# Changes to a nanobody against the acetylase RimI

The target is ribosomal protein S18 acetylase RimI from Arthrobacter.

Target sequence: MTFTLRTATPEDAETLPRLHLAAWKESYGHLLPKEFFETREATMDESVERHRKALAGAYQPVLAHDNAGELVGMAFAAPSRDDDAPCSLELQMIYALRRVHGTGVGQALLDAVIGKDEAYLWVLEDNPRAQAFYRRNGFVPDGRRELLPPEWEELPEIRMVRPAVGG

Starting nanobody, numbered sequentially along the chain: QVQLQESGGGLVQPGGSLRLSCTASESSSRILSMGWYRQISGKERELVARIESGSDSTDYSDSVKGRFTITRDNTKNTVYLQMNSLKRGDTAVYYCNAWRIRAFPMYDIWGQGTQVTVSS

Predicted complex (target, then binder):
Amino acid sequence: MTFTLRTATPEDAETLPRLHLAAWKESYGHLLPKEFFETREATMDESVERHRKALAGAYQPVLAHDNAGELVGMAFAAPSRDDDAPCSLELQMIYALRRVHGTGVGQALLDAVIGKDEAYLWVLEDNPRAQAFYRRNGFVPDGRRELLPPEWEELPEIRMVRPAVGG
Amino acid sequence: QVQLQESGGGLVQPGGSLRLSCTASESSSRILSMGWYRQISGKERELVARIESGSDSTDYSDSVKGRFTITRDNTKNTVYLQMNSLKRGDTAVYYCNAWRIRAFPMYDIWGQGTQVTVSS
């Protein structure tokens, strides 16, 4: 599978929130009610506008496109401002559509945004595929756990941490 | 879990002013933008004003442009809504919102709301 990576621009505001919704359906569709997804589809125009404004600033994720030019994945990492952060770099988002799993896209995205640096992330407790990917990349749970908001059914997340990868 | 605490609501005469504030309880989150929404009785929640993190970029609904101003104090994790020239139609519950990104979910955090009543 061939894919290309590039940094997002505000012109990606129409496609990026649609990728989010598709990825959430794949990962959380069995855990969240149908209304969750219907509401987000119905309010897509607001989501597009929020993304356009964020993409014009410091939020510039790396995007992955397949050979047909379809957006299939993304990742974003940034310095943490959390008081209790275990390190300074947080992987704040990474995902790829199911049809490109196993192609190396997830690994390429991760490497593009955190390289070999020490980093941490939060991941759904009931997402063994994502956790397996993170474990292969040196992330291990550190014992911290938090709930998502009620609109996300208070699904639990765990924090995972990785030391810098030696050369 | 990050929580938002609003303050500054209350009763005011038409033409008056109020200043709302919203403070994040902890700085343990990556917030992409913050803003204010309102719910007028019998209507759906609507955007009032939004400010992007790390920039001066702001957005206002047409009904409040020129009367309301949103600002951010980055040192206090606080946003303010200065509401001038208030009208009876501005009576609503005002909600602070933060748009957050963490790992995979991208979601909103909402305050409990603060009542603004404009009446003679």

All structures and binding effects here are computed, not measured, and may be mistaken.

## The CDR3 loop

Step 1 makes the changes F104L and D108N in the binder, and computed binding goes down sharply. In the starting design, Phe104 lies against the target's Ala23, Trp24, Ser27, Tyr28 and Tyr95, while Asp108 forms a salt bridge with the target's Arg50. Leucine offers less surface and asparagine has no charge, so either could be responsible. The variant cannot be placed reliably on the target, and the starting design remains the running best.

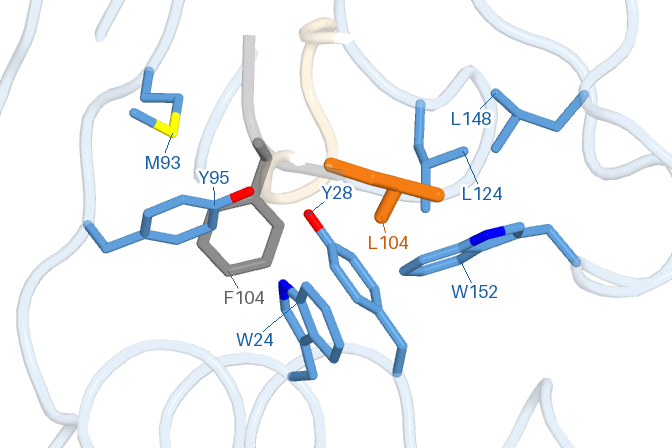
F104L beside the target's Trp24, Tyr28 and Tyr95, with the old side chain in gray, the new one in orange and target residues in blue. Dashes in these pictures mark polar contacts in a single prediction; the discussion ignores those that don't recur across predictions.

Step 2 combines A103S with F104P and is predicted to boost binding. Like the alanine before it, Ser103 makes a main-chain hydrogen bond with the target's Gln92, and its hydroxyl adds one to the backbone of the target's Trp122. Pro104 keeps the contact with the target's Tyr28, touches Leu148 and Glu157, and trades a main-chain bond to Trp24 for one to Tyr95. The added bond and a stiffer loop may each help. Both changes are carried forward in the new running best.

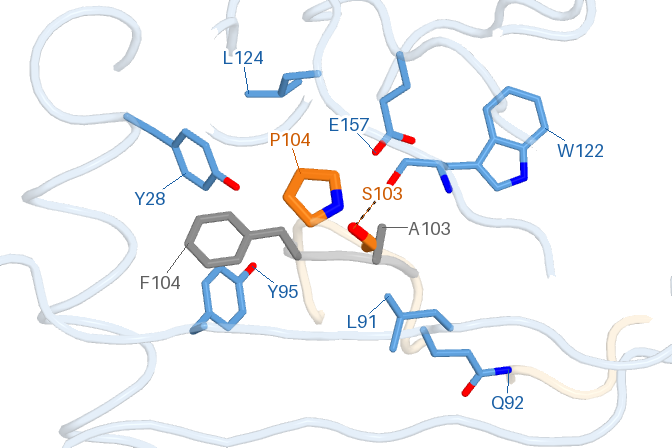
F104P and A103S among the target's Tyr28, Gln92, Tyr95 and Trp122.

Step 3, with R102I and P105R, scores far below the running best. The binder's Arg102 rests on the target's Trp122 and forms salt bridges with Glu146 and Glu157, whereas isoleucine only grazes the surface. Arg105 reaches more of the target than proline does, adding Trp24, Tyr28, Leu124 and a salt bridge to Glu157. A positive charge at this new position evidently does not rescue the pair, and the bulky side chain may carry its own cost.

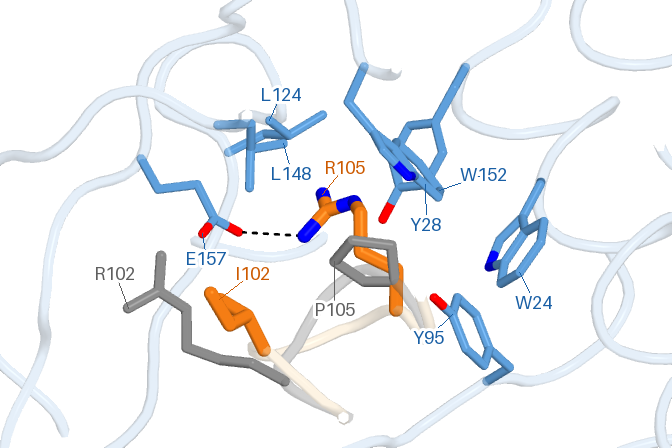
P105R and R102I with the target's Trp24, Tyr28, Trp152 and Glu157.

Step 4 pairs R102I with S103G and is computed to be strongly unfavorable. The binder again loses its salt bridges to the target's Glu146 and Glu157. Gly103 keeps the main-chain bond to the target's Gln92 but has no hydroxyl to offer the Trp122 backbone. Two large drops sharing R102I suggest that this acidic patch needs the arginine, although the change is not tested alone.

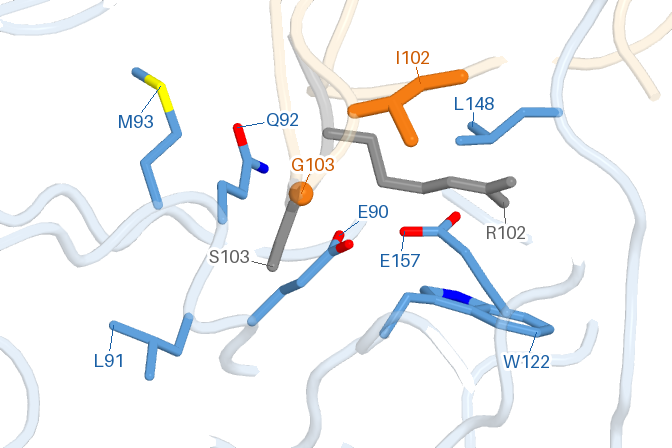
R102I and S103G near the target's Gln92, Trp122 and Glu157.

Step 5 introduces P104Y and D108P, which are predicted to diminish binding greatly. The model finds no dependable binding position, so the new contacts are unknown. Tyrosine replaces a compact ring that fits against the target's Tyr28 and Leu148. Proline at binder position 108 gives up the salt bridge to the target's Arg50 and restricts the backbone, which could distort the loop.

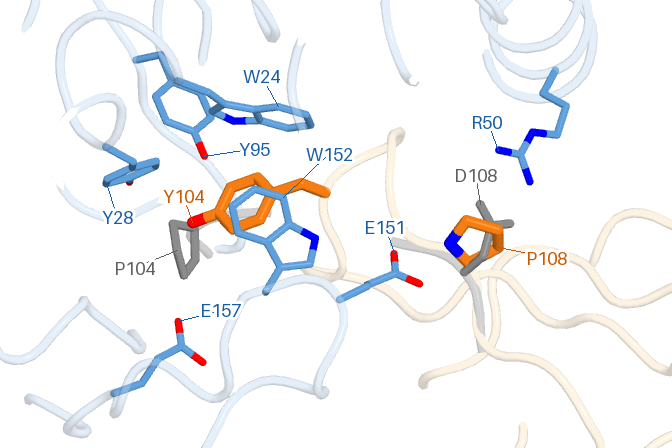
P104Y and D108P laid onto the earlier design's pose, with the target's Tyr28, Arg50 and Tyr95.

In step 6, M106V and D108R send computed binding far down. The binder's Met106 lies against the target's His51, Tyr59 and Met93, which a short valine may not reach, and Arg108 would put a positive charge near the target's Arg50. The placement is again uncertain. Every replacement of Asp108 has this result, which points to its salt bridge, but each comes with a second change.

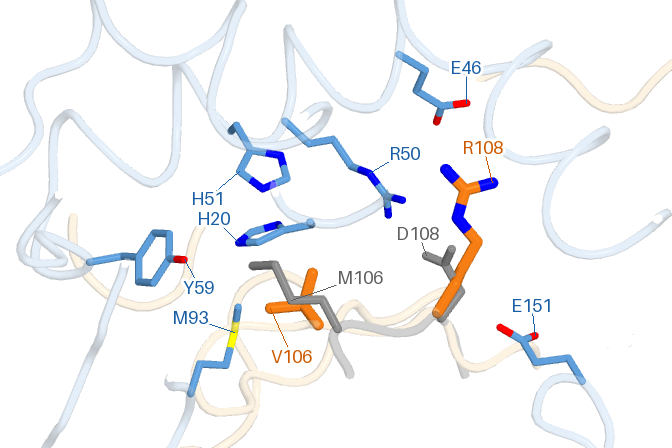
M106V and D108R laid onto the earlier design's pose, with the target's Arg50, His51, Tyr59 and Met93.

## CDR1 and the edge of CDR3

Step 7 brings S29L and Y107I, and the variant scores below the running best, still the step 2 design. The binder's Ser29 hydrogen-bonds to the backbone of the target's Arg81, which leucine's side chain cannot do, and Leu29 finds no lasting contact. Tyr107 covers the target's Pro149 and Trp152, while the smaller isoleucine reaches only Pro149. Either loss could contribute.

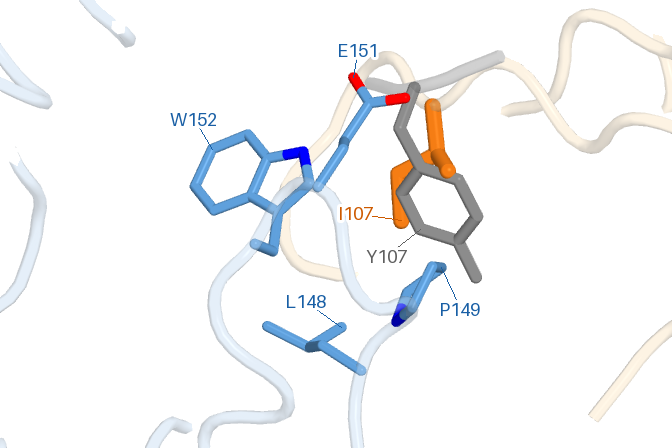
Y107I beside the target's Pro149 and Trp152.

Step 8, S29I with R30P, is computed to be unfavorable. Ile29 also lacks the bond to the target's Arg81 backbone. The binder's Arg30 forms salt bridges with the target's Asp82 and Glu90, and proline merely brushes them. The binder's Ser28 picks up a contact with Arg81, but this acidic, polar edge of the target seems better served by the hydroxyl and the positive charge.

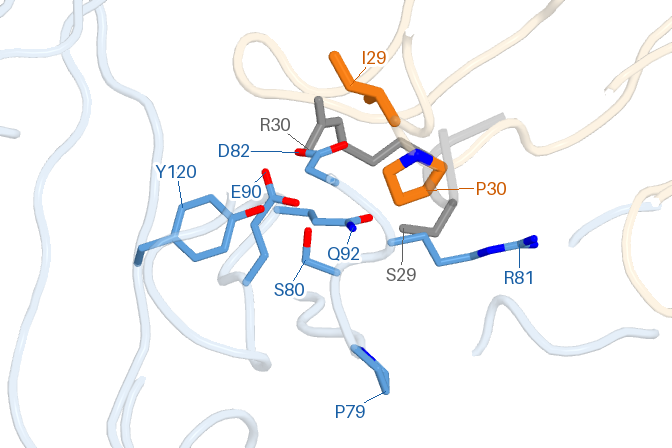
R30P and S29I near the target's Arg81, Asp82 and Glu90.

## CDR2 and neighboring loop positions

With S55T and P105G in step 9, computed binding goes up. The binder's Ser55 has no persistent partner, whereas threonine, with its extra methyl group, meets the target's Ala56. Gly105 gives up proline's packing on the target's Leu148 and Trp152 and makes little contact itself. Its neighbors gain, however: Ser103 settles on the target's Trp122, and Pro104 forms a main-chain bond to Trp24.

Glycine's flexibility may let the loop seat better, though the effects of the two changes cannot be separated. The gain comes even as the binder's Ser29 leaves the target's Arg81 for the Pro79 backbone and its Tyr37 loses a bond to the target's Glu46. This design becomes the running best, and both changes are kept.

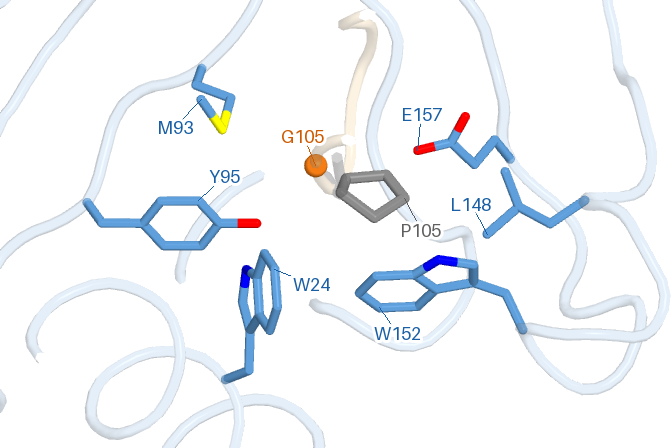
P105G among the target's Trp24, Met93, Leu148 and Trp152.

Step 10 makes R50W and I101L, and is predicted to diminish binding. The binder's Arg50 sits close to the target's own Arg50, and tryptophan replaces that like-charge pairing with packing. Leu101 touches the same target residues as isoleucine: Tyr59, Phe76, Gln92 and Met93. These local contacts do not explain the drop. It may arise in CDR1, where Ser29 loses its bond to the target's Pro79 and Arg30 loses its salt bridges to Asp82 and Glu90.

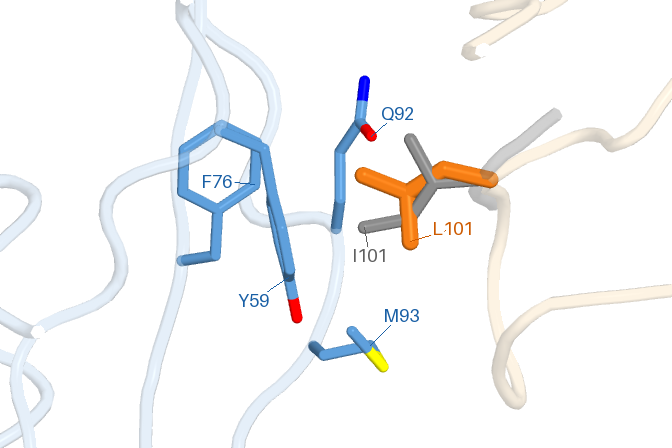
I101L against the target's Tyr59, Phe76, Gln92 and Met93.

Step 11 changes the binder by L32P and G54A, and scores below the running best. Leu32 lies on the target's Tyr59, while proline contacts the target's Ala54 instead. The binder's new Ala54 meets the target's Gly57, where glycine only skims Ala58. Some contacts appear in CDR3, but Ile101 pulls away from the target's Gln92 and Met93. Poorer hydrophobic packing around Tyr59 is a plausible cause.

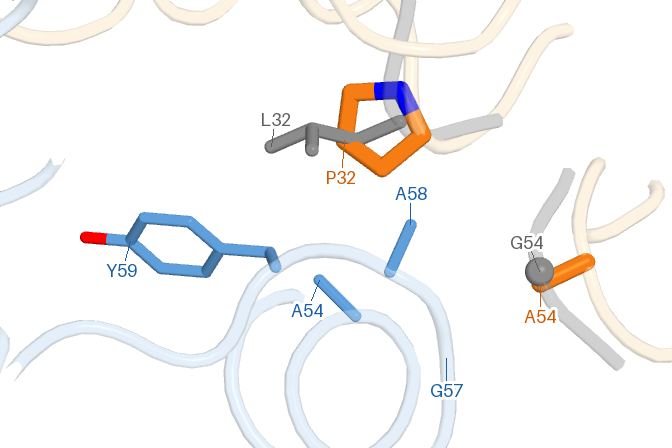
L32P and G54A beside the target's Ala54, Gly57, Ala58 and Tyr59.

## The CDR3 tip and CDR1

S29T and P104A, in step 12, are computed to be unfavorable. Thr29 keeps a hydroxyl, but the bond to the target's Pro79 backbone gives way to one from the binder's main chain to Asp82. Ala104 still touches the target's Leu124 and Leu148 and still bonds to Tyr95. It loses proline's packing on Tyr28 and Trp152, and swaps a main-chain bond to Trp24 for one to Glu157. Alanine probably fills this aromatic pocket less well and holds the loop less firmly.

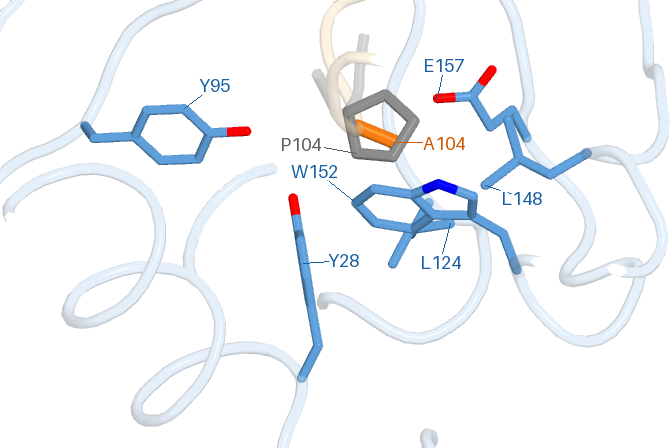
P104A among the target's Tyr28, Tyr95, Leu148 and Trp152.

After L32G and S103T in step 13, computed binding goes down steeply. Glycine removes the binder side chain that covers the target's Tyr59. Thr103 preserves the interactions with the target's Gln92 and Trp122 but lacks the hydrogen bond that serine makes to Glu157 in the running best. The binder's Ile101 also leaves the target's Phe76 and Gln92. A gap at position 32 or crowding by the branched threonine could lie behind the drop.

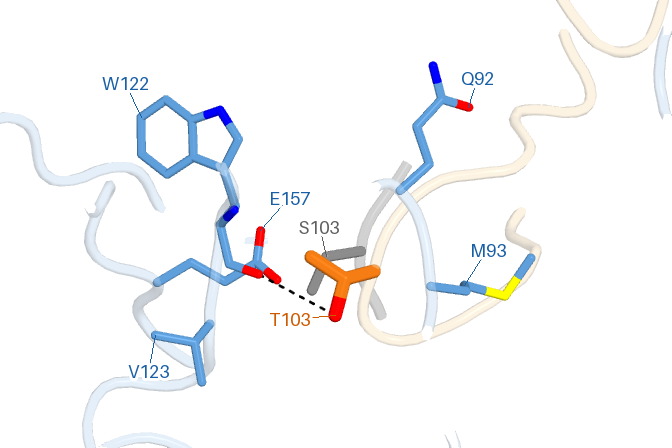
S103T near the target's Gln92, Trp122 and Glu157.

Step 14, with S28I and M106F, scores about level with the running best. Neither side chain at binder position 28 holds a contact with the target. Phe106 retains methionine's contacts with the target's His51 and Tyr59, extends to His20, Trp24 and Met93, and makes a main-chain bond to Trp152. The site appears to have room for a ring, yet the extra contacts bring no net predicted gain, and the changes are not kept.

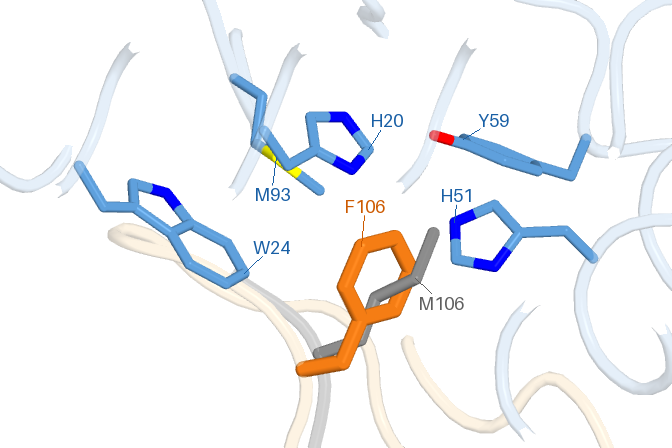
M106F among the target's His20, Trp24, His51, Tyr59 and Met93.

Step 15 combines L32Y with M106W and leaves computed binding essentially unchanged. Tyr32 keeps the contact with the target's Tyr59, adds Ala58 and Phe76, and hydrogen-bonds to Gln92. Trp106 leaves Tyr59, spreads toward the target's Pro17, Trp24 and Ser47, and hydrogen-bonds to His20 and His51. Meanwhile, the binder's Ile101 loses the target's Phe76, Gln92 and Met93, so the larger rings may displace as much useful packing as they add. The running best stays as it is.

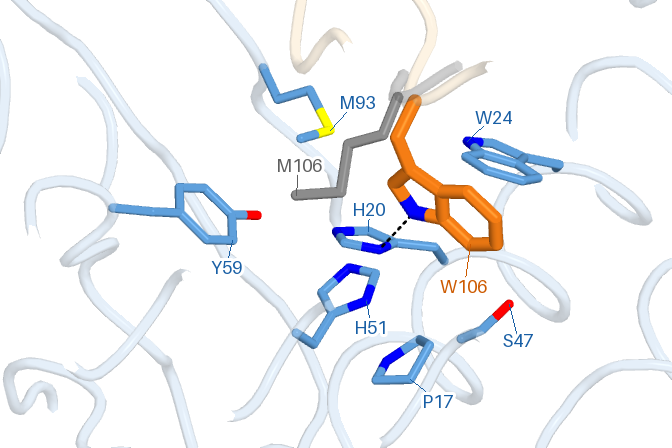
M106W with the target's Pro17, His20, Trp24, Ser47 and His51.

## The whole interface

The best design overall comes from step 9 and carries A103S, F104P, S55T and P105G. It scores far above the starting nanobody in predicted binding, and its interface is modelled with confidence.

Final sequence: QVQLQESGGGLVQPGGSLRLSCTASESSSRILSMGWYRQISGKERELVARIESGTDSTDYSDSVKGRFTITRDNTKNTVYLQMNSLKRGDTAVYYCNAWRIRSPGMYDIWGQGTQVTVSS

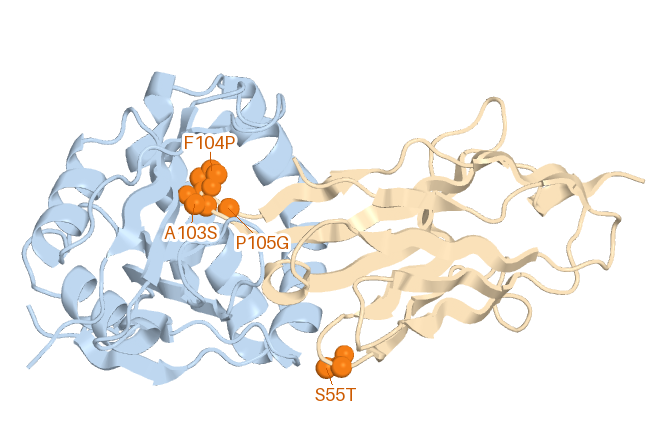
The final complex, with the target in pale blue, the binder in pale orange and the side chains that differ from the start as orange spheres.

The predictions favor a binder whose CDR3 carries most of the interface, although paired changes make each single preference an inference. Binder position 102 suits an arginine for the target's Glu146 and Glu157, and position 108 an aspartate for the target's Arg50. Between them, the favored tip has a small hydroxyl at Ser103 for the target's Trp122 backbone and Glu157, a compact ring at Pro104 against Tyr28, Leu124, Leu148 and Trp152, and a flexible Gly105.

Hydrophobic side chains at binder positions 32, 101 and 106 cover the target's Tyr59 and its surroundings. Larger aromatic residues appear tolerated at 32 and 106, without predicted benefit. The binder's Trp99, which is never varied, lies on the target's Arg50 and His51, and its Tyr107 lies on Pro149. At the edges, the predictions favor Ser29 for the target's backbone around Pro79, Arg30 for Asp82 and Glu90, and Thr55 beside Ala56.

They disfavor designs that give up the charges at binder positions 30, 102 or 108, put a nonpolar residue at 29, replace Ser103 or Pro104, or place glycine or proline at 32.